# Side-chain replacements in a nanobody against a GIY-YIG nuclease family protein

The target is a GIY-YIG nuclease family protein from Bacteroidota, and the binder is a nanobody.

Target sequence: MSFVYVIESLVDQTWYTGIALDVERRLKKHNVGKNRFTKGHRPWKIIFTETHPDWESARKREKYLKSASGKRWLSKYLDEHGGDTEFPGGLRHAGTESHTGTKTYF

Starting nanobody: QVQLQESGGGLVQPGGSLRLSCAASGFIPSSYYMSWVRQAPGEGREWVSSIRVGRGSPYYADSVKGRFTIARDNVKNTLYLLMDSLKSDDTAVYYCARSERGSRGLSWGQGTQVTVSS

Computed backbone of the complex, before any changes:
């Protein structure tokens, strides 16, 4: 069971799309700066997750969501289903990006 | 073109309070974010707090939770940062920033200086 996820920067609302077996753990890695692409836009929150039966299915969806068409689809989906909520996939992350004594720079 | 103007900074003793304001003009209606970001001398910019304009919940860096409150006055198009229990580590230039969902650009103000010193 694999997940496609999209995270949104709390600073500049940039989107990042990925796939993972454990989205919560992957979000923590992004927020502590483990990914070169995402560290400059920290902190992040999850705005979309989608369950897939295997890695191949998840990767096809990931490629779509990274495309212009996929981004338009997601924007419309969030406006209709989760644009006004902080908990679109049952996940809530206010404060999870923070570690005592750690500052996030960008 | 959006314009952001911060004010309300100053010199305050540890334990003191300040309220920062960010006046905004030229905004698109609803569904965008405003943020407070700070930069101490010789350091990178540090995210402090964000709120989605409209009905979003606020978000805070752990270093300021329980001490700072972000708020918005929709009538005045003004963002506030209410800062309590200030510490020397809070000394920085504070910037107001605006962004839109899906990364269409980030607009910044010129900043307001906050200095916490005994």
């Amino acid at each position: 069971m694999s997940f496609v996820y999209v995270i949104e920067s709390l600073v500049d609302q940039t989107w990042y799309t990925g796939i993972a077996l454990d989205v919560e753990r992957r979000l923590k890695k992004h927020n502590v700066g483990k990914n070169r692409f995402t560290k400059g836009h920290r902190p992040w929150k999850i705005i979309f997750t989608e369950t897939h039966p295997d890695w191949e299915s998840a990767r096809k969806r990931e490629k779509y969501l990274k495309s212009a068409s996929g981004k338009r689809w997601l924007s419309k989906y969030l406006d209709e289903h989760g644009g006004d909520t902080e908990f679109p996939g049952g996940l809530r992350h206010a404060g999870t990006e923070s570690h005592t004594g750690t500052k996030t720079y960008f | 073109q959006v314009q952001l103007q911060e004010s309300g900074g100053g010199l305050v003793q540890p334990g003191g309070s300040l309220r920062l304001s960010c006046a905004a003009s030229g905004f698109i209606p609803s569904s965008y974010y405003m943020s407070w970001v700070r930069q101490a001398p010789g350091e990178g910019r540090e995210w402090v707090s964000s709120i989605r304009v409209g009905r979003g919940s606020p978000y805070y860096a752990d270093s300021v939770k329980g001490r700072f409150t972000i708020a918005r006055d929709n009538v005045k198009n003004t963002l506030y940062l209410l800062m309590d229990s200030l510490k020397s580590d809070d000394t920085a230039v504070y910037y107001c920033a605006r962004s839109e969902r899906g990364s269409r650009g980030l607009s910044w103000g010129q900043g307001t200086q906050v200095t916490v010193s005994s």

The site includes the target's strand-and-loop stretch from E8 to W15, nearby P43 and K45, a helix bearing S75, L78 and D79, and the tail ending in F106.

All structures and binding effects here are predictions from computer-built interfaces, not measurements. Each variant is compared with the parent sequence, the best design so far. Numbering is sequential along each chain, without an antibody scheme.

## G105F

What does phenylalanine do in place of this CDR3 glycine?

Result: G105F is predicted to be deleterious. The glycine has no steady target contact, and with the ring added the nanobody cannot be placed reliably. The contacts do not reveal why.

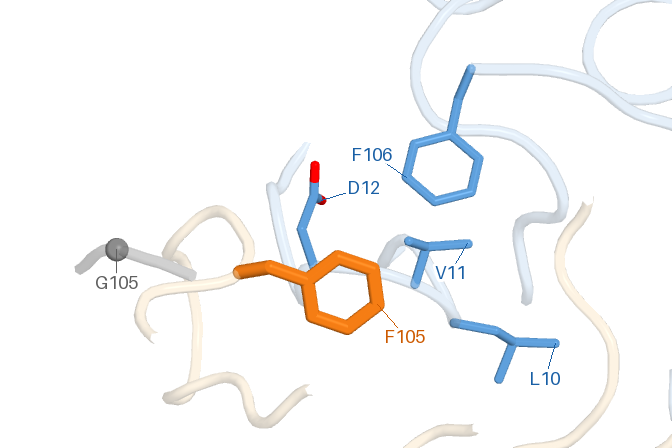
G105F overlaid on the parent's pose near target L10, V11, D12 and F106, with the old residue gray, the new side chain orange and target residues blue. The close-ups each come from a single predicted structure, whose polar contacts are dashed; the text counts only contacts that most of the models share.

## S57M, S99Y and E100P

How do one CDR2 and two CDR3 replacements fare together?

Result: The combination is expected to hurt. In the parent sequence, S99 rests against target D12 and hydrogen-bonds to Q13, E100 grazes both, and S57 has no lasting contact. The variant has no dependable pose. Tyrosine may crowd the site or proline may distort CDR3, but neither is tested alone.

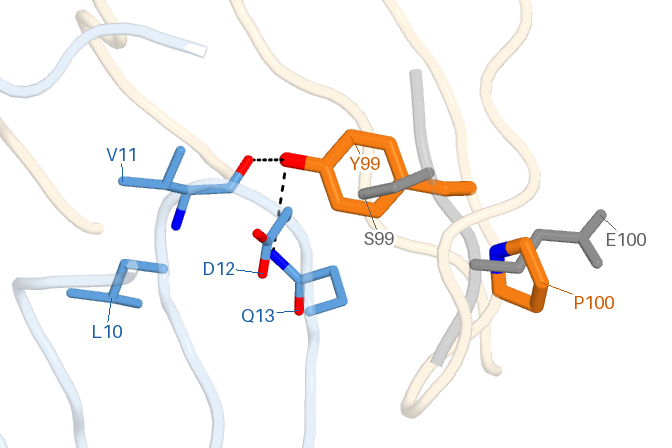
S99Y and E100P beside target L10, V11, D12 and Q13.

## S35Y

What follows when this CDR1 serine becomes tyrosine?

Result: The modelled interface deteriorates. S35 just brushes target L10 and V11, whereas the tyrosine variant finds no convincing placement. There may be room for only a small side chain.

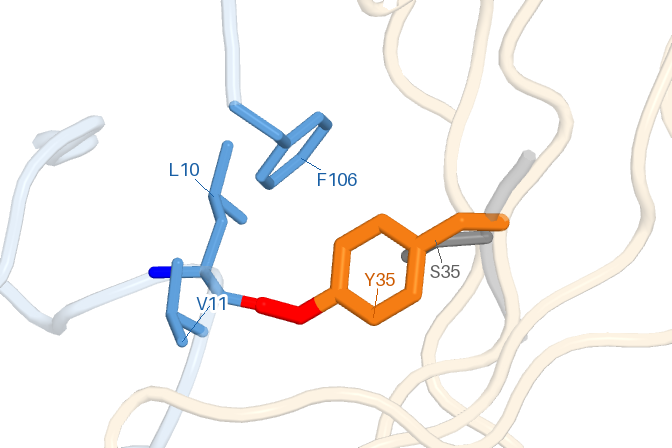
S35Y near target L10, V11 and F106.

## S57T

Does an extra methyl group in CDR2 matter?

Result: S57T is expected to reduce affinity. The serine makes no steady target contact, yet threonine leaves the pose uncertain. The contacts offer no explanation.

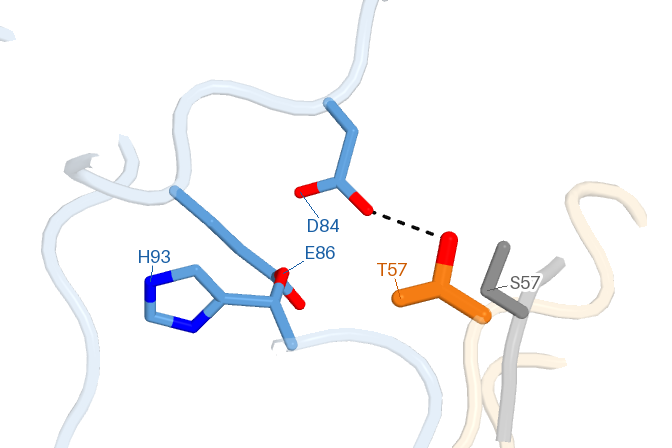
S57T with target D84, E86 and H93.

## L106Y

How does tyrosine compare with this CDR3 leucine?

Result: L106Y is predicted to be deleterious. Binder L106 lies against target D12, and no reliable complex emerges with tyrosine. The longer, rigid ring may fit that space poorly.

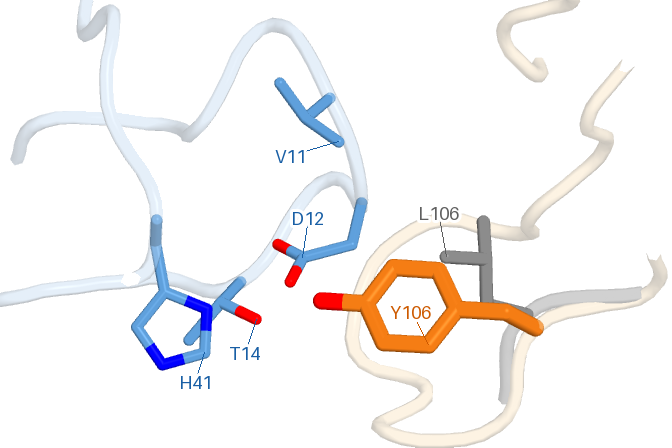
L106Y overlaid on the parent's pose, with target V11, D12, T14 and H41.

## S103D

What does a negative charge do at this point in CDR3?

Result: S103D is expected to hurt. S103 pairs its backbone with that of target Q13 and hydrogen-bonds to target T14. With aspartate the placement becomes doubtful, perhaps because nearby target D12 repels it.

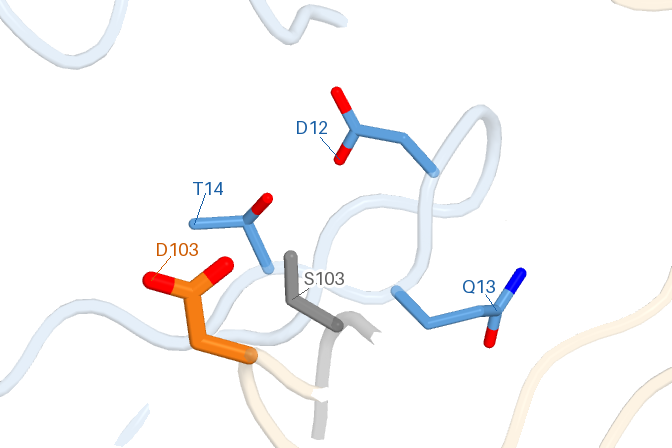
S103D beside target D12, Q13 and T14.

## G102Y

What if the neighboring glycine becomes tyrosine?

Result: The modelled interface deteriorates. G102 shares a backbone hydrogen bond with target Q13, while the variant has no trustworthy pose. A bulky ring may disturb this close approach.

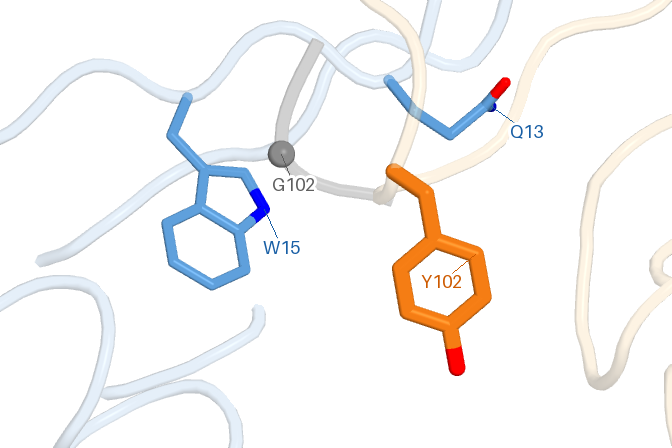
G102Y overlaid on the parent's pose, with target Q13 and W15.

## Y32S, Y33M and G105F

What happens when two CDR1 replacements accompany G105F?

Result: The trio is predicted to be beneficial, and it enters the parent sequence. Y33 hydrogen-bonds to target E8 and K45 and leans on Q13. M33 instead nestles against target L10 and Q13, with a hydrogen bond from its backbone to Q13. S32 grazes Q13 where Y32 has no steady contact, and binder F105 now meets target V11, D12 and F106.

Elsewhere, binder S31 gains a hydrogen bond to target Q13 and binder R52 a salt bridge to target E8, while S103 loses its backbone bond. Since G105F alone is expected to hurt, its effect may depend on CDR1, but no single replacement can take the credit.

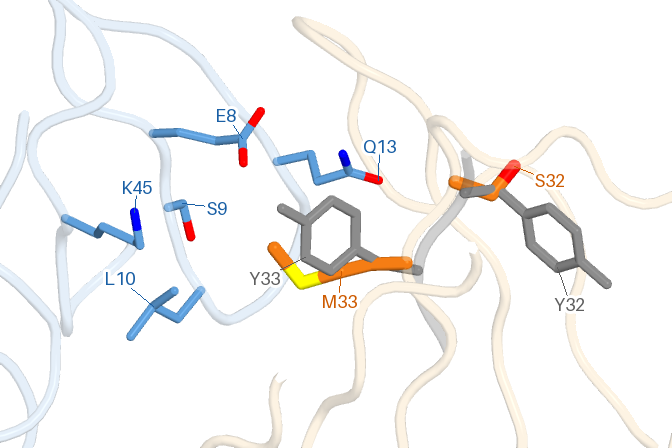
Y33M and Y32S near target E8, S9, L10, Q13 and K45.

## R55S

What comes of shortening this CDR2 arginine to serine?

Result: The modelled interface improves greatly, and R55S is carried forward. R55 hydrogen-bonds to the backbone of target G82 and touches G82 and D84, whereas serine has no steady contact. The contacts alone do not explain the gain. Possibly, holding a long arginine against that loop costs more than it returns.

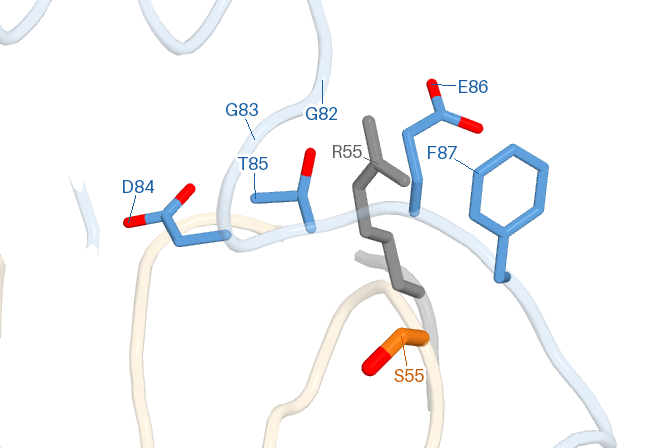
R55S beside the target stretch from G82 to F87.

## S55D

How does aspartate fare at the same position?

Result: S55D is expected to reduce affinity. Neither residue holds a target contact, although framework R45 stops packing against target F106. Repulsion from the acidic target residues D84 and E86 is one possible cause.

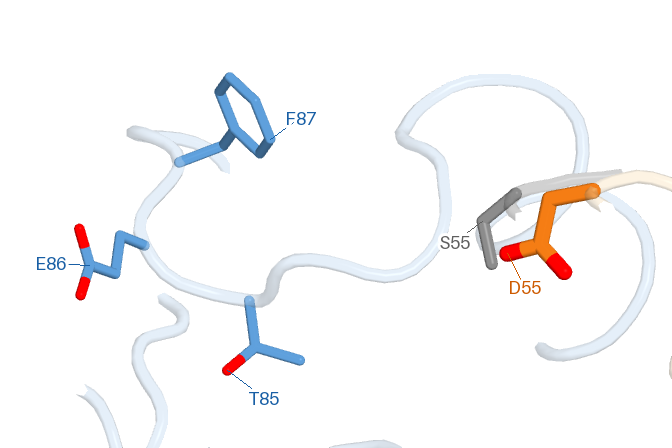
S55D near target T85, E86 and F87.

## R52Y

What happens when CDR2 trades an arginine for tyrosine?

Result: R52Y is expected to enhance affinity and joins the parent sequence. Arginine forms a salt bridge with target E8 and contacts target D84. Tyrosine hydrogen-bonds to E8 and lies against both E8 and L10, while binder M33 gains contact with target V11 and D12. A ring tipped with a hydroxyl seems to suit a spot where an acid sits beside a leucine.

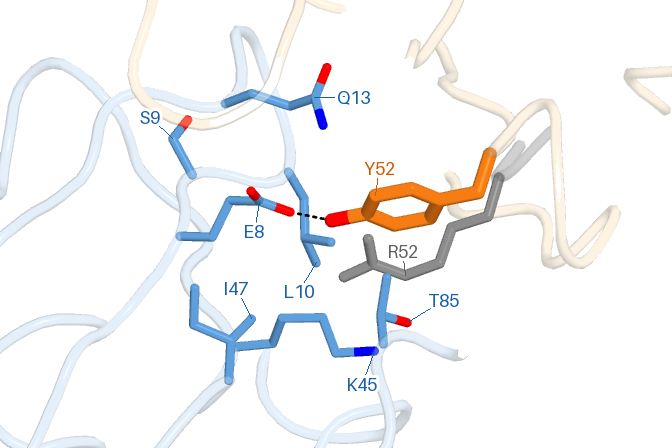
R52Y among target residues including E8, L10, Q13 and K45.

## G102N

What does asparagine do in place of this CDR3 glycine?

Result: G102N is predicted to be neutral, so glycine stays. Asparagine keeps the backbone bond to target Q13, adds a hydrogen bond to the backbone of target W15, and touches W15 and K71. Binder S35 and D62 each lose a contact, which may offset those gains.

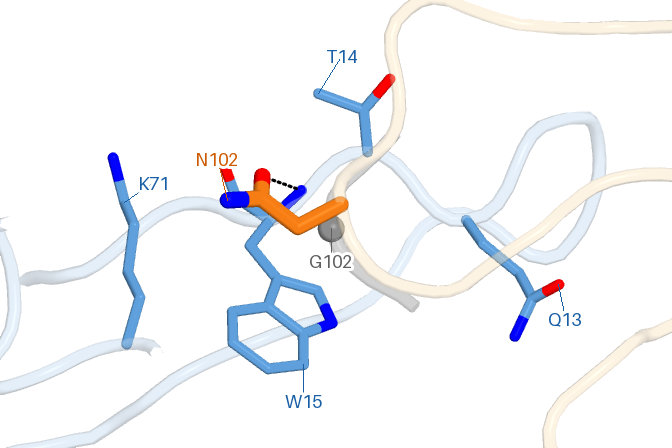
G102N with target Q13, T14, W15 and K71.

## F105K

How does lysine compare with the CDR3 phenylalanine?

Result: F105K is predicted to be strongly deleterious. Phenylalanine sits against target V11, D12 and F106, while lysine leaves no credible pose. Despite the nearby acid, this patch appears to prefer a nonpolar partner.

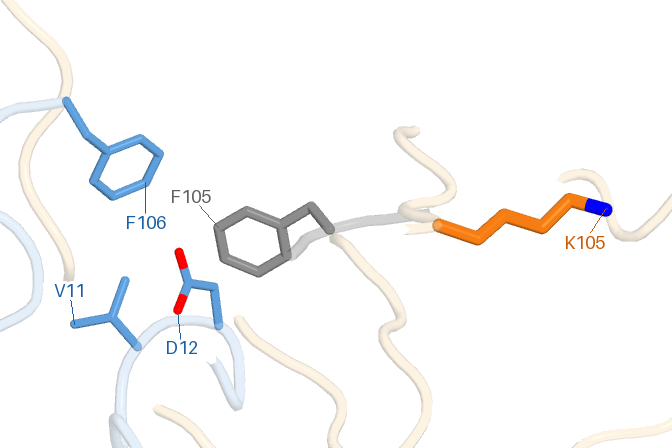
F105K overlaid on the parent's pose, with target V11, D12 and F106.

## R101Y

What if this CDR3 arginine becomes tyrosine?

Result: The modelled interface deteriorates sharply. R101 lies along target W15 and L78, hydrogen-bonds to the S75 backbone and forms a salt bridge with D79. The variant adopts a different pose, with tyrosine against target E24 and I46. Arginine's reach and charge probably help set the nanobody's orientation.

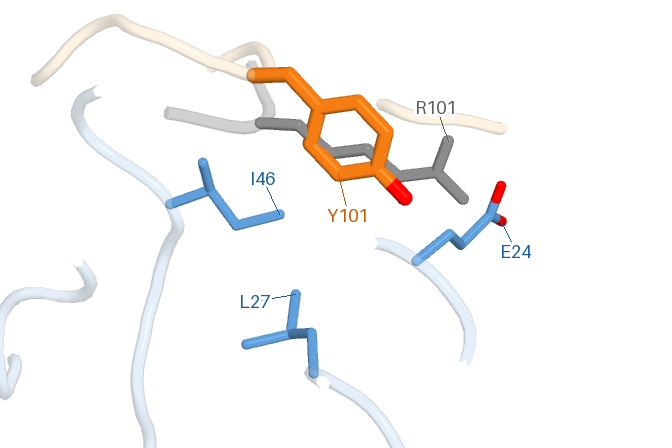
R101Y near target E24, L27 and I46, with the parent overlaid on the new pose.

## S31Q, R104T and F105W

How does a CDR1 glutamine fare alongside threonine and tryptophan in CDR3?

Result: Together they are expected to hurt. Q31 keeps serine's backbone bond to target Q13 and adds hydrogen bonds to S75 and D79. Binder position 104 moves from target D12 to T14, and W105 only grazes D12, giving up phenylalanine's packing against V11 and F106. The pose shifts, and binder M33, S35 and D62 lose contacts as Y59 and R101 gain some. Lost packing may outweigh the new bonds, though no replacement is isolated.

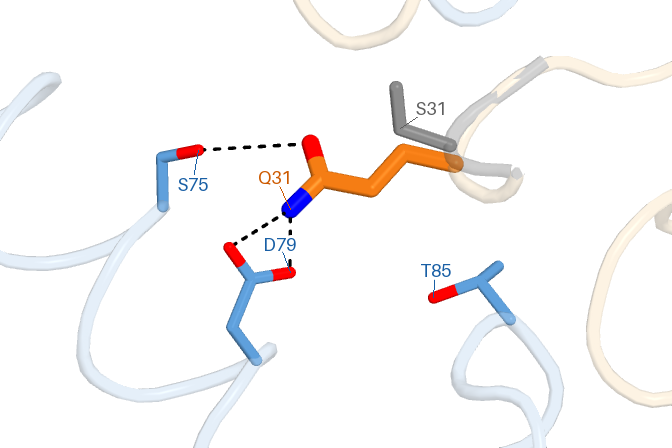
S31Q near target S75, D79 and T85, with the parent overlaid on the new pose.

## Y52S

What happens when position 52 keeps a hydroxyl but has no ring?

Result: Y52S is expected to reduce affinity greatly. Tyrosine's contacts with target E8 and L10 disappear, as do those of binder M33 with target V11 and D12. Serine is probably too short to span a gap that both arginine and tyrosine cross.

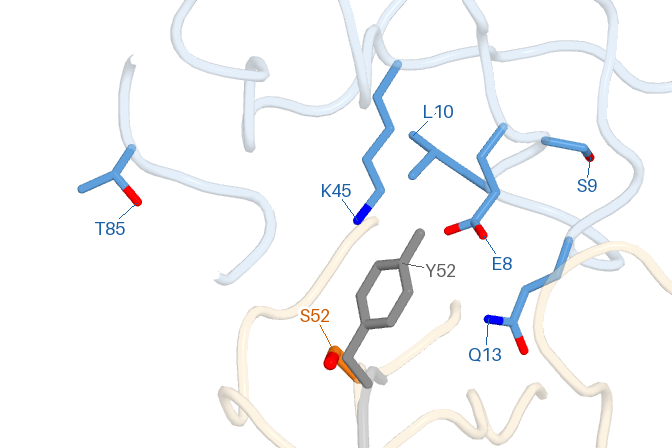
Y52S among target residues including E8, L10, Q13 and K45.

## Y59D, R101T and G102E

What does a more acidic binding surface do?

Result: This set is predicted to be highly deleterious. In the parent sequence, CDR2's Y59 touches target L10 and hydrogen-bonds to K45, R101 engages target W15 and the helix, and G102 pairs with target Q13. The variant cannot be placed with confidence. Negative charge may suit this acid-bearing site poorly, but that cannot be separated from the loss of the old side chains.

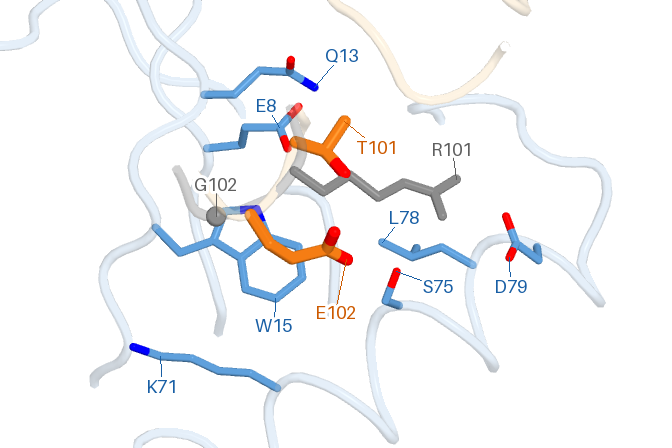
R101T and G102E overlaid on the parent's pose, near target residues including Q13, W15, L78 and D79.

## F105L

How does leucine compare with phenylalanine at binder position 105?

Result: F105L is predicted to be neutral, and the parent sequence keeps phenylalanine. Leucine touches target D12 but no longer V11 or F106. Binder S55, R101 and S103 gain contacts while S35 and D62 lose some. Given the lysine result, nonpolar character may matter more here than aromaticity.

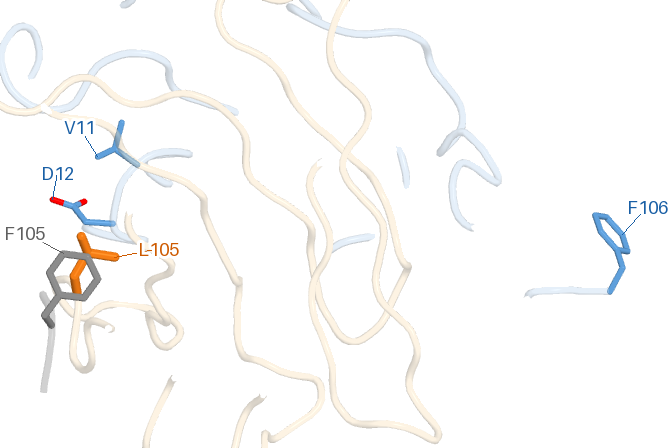
F105L beside target V11, D12 and F106.

## What this target wants from a binder

The best design carries Y32S, Y33M, R52Y, R55S and G105F. Its interface is modelled with confidence and is predicted to be far better than the starting one.

Final nanobody: QVQLQESGGGLVQPGGSLRLSCAASGFIPSSSMMSWVRQAPGEGREWVSSIYVGSGSPYYADSVKGRFTIARDNVKNTLYLLMDSLKSDDTAVYYCARSERGSRFLSWGQGTQVTVSS

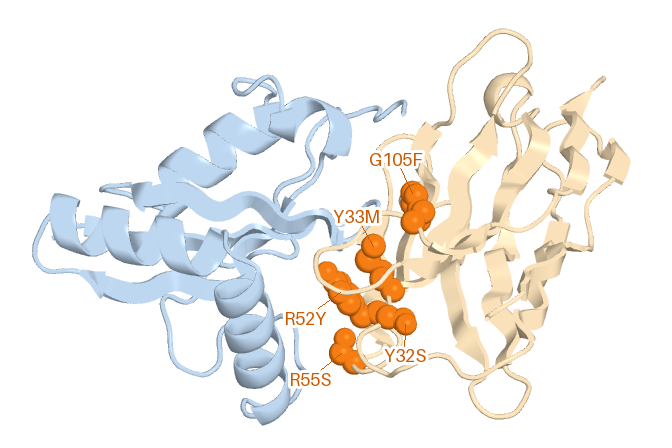
The final complex, with the target pale blue, the binder pale orange and side chains that differ from the start as orange spheres.

The predictions favor a binder that covers target L10 through Q13 with nonpolar side chains and backbone hydrogen bonds. Binder M33 spans that stretch, although it is never tested alone. Position 52 does best with tyrosine, which reaches both target E8 and L10. Alongside S32 and M33, position 105 accepts phenylalanine or leucine. At 101, the long, positive arginine is favored, linking target W15 to the helix at D79.

Around this center, binder W47 and Y59 add aromatic packing against target L10, and framework V37, R45 and W108 surround target F106. The predictions favor serine at binder positions 35, 55, 57 and 103, glycine or asparagine at 102, and leucine over tyrosine at 106.

They disfavor tyrosine at 35, 101 or 102, aspartate at 55 or 103, arginine at 55, serine at 52 and lysine at 105. They also caution against adding contacts for their own sake, since a side chain that touches more of the target does not always improve the modelled interface.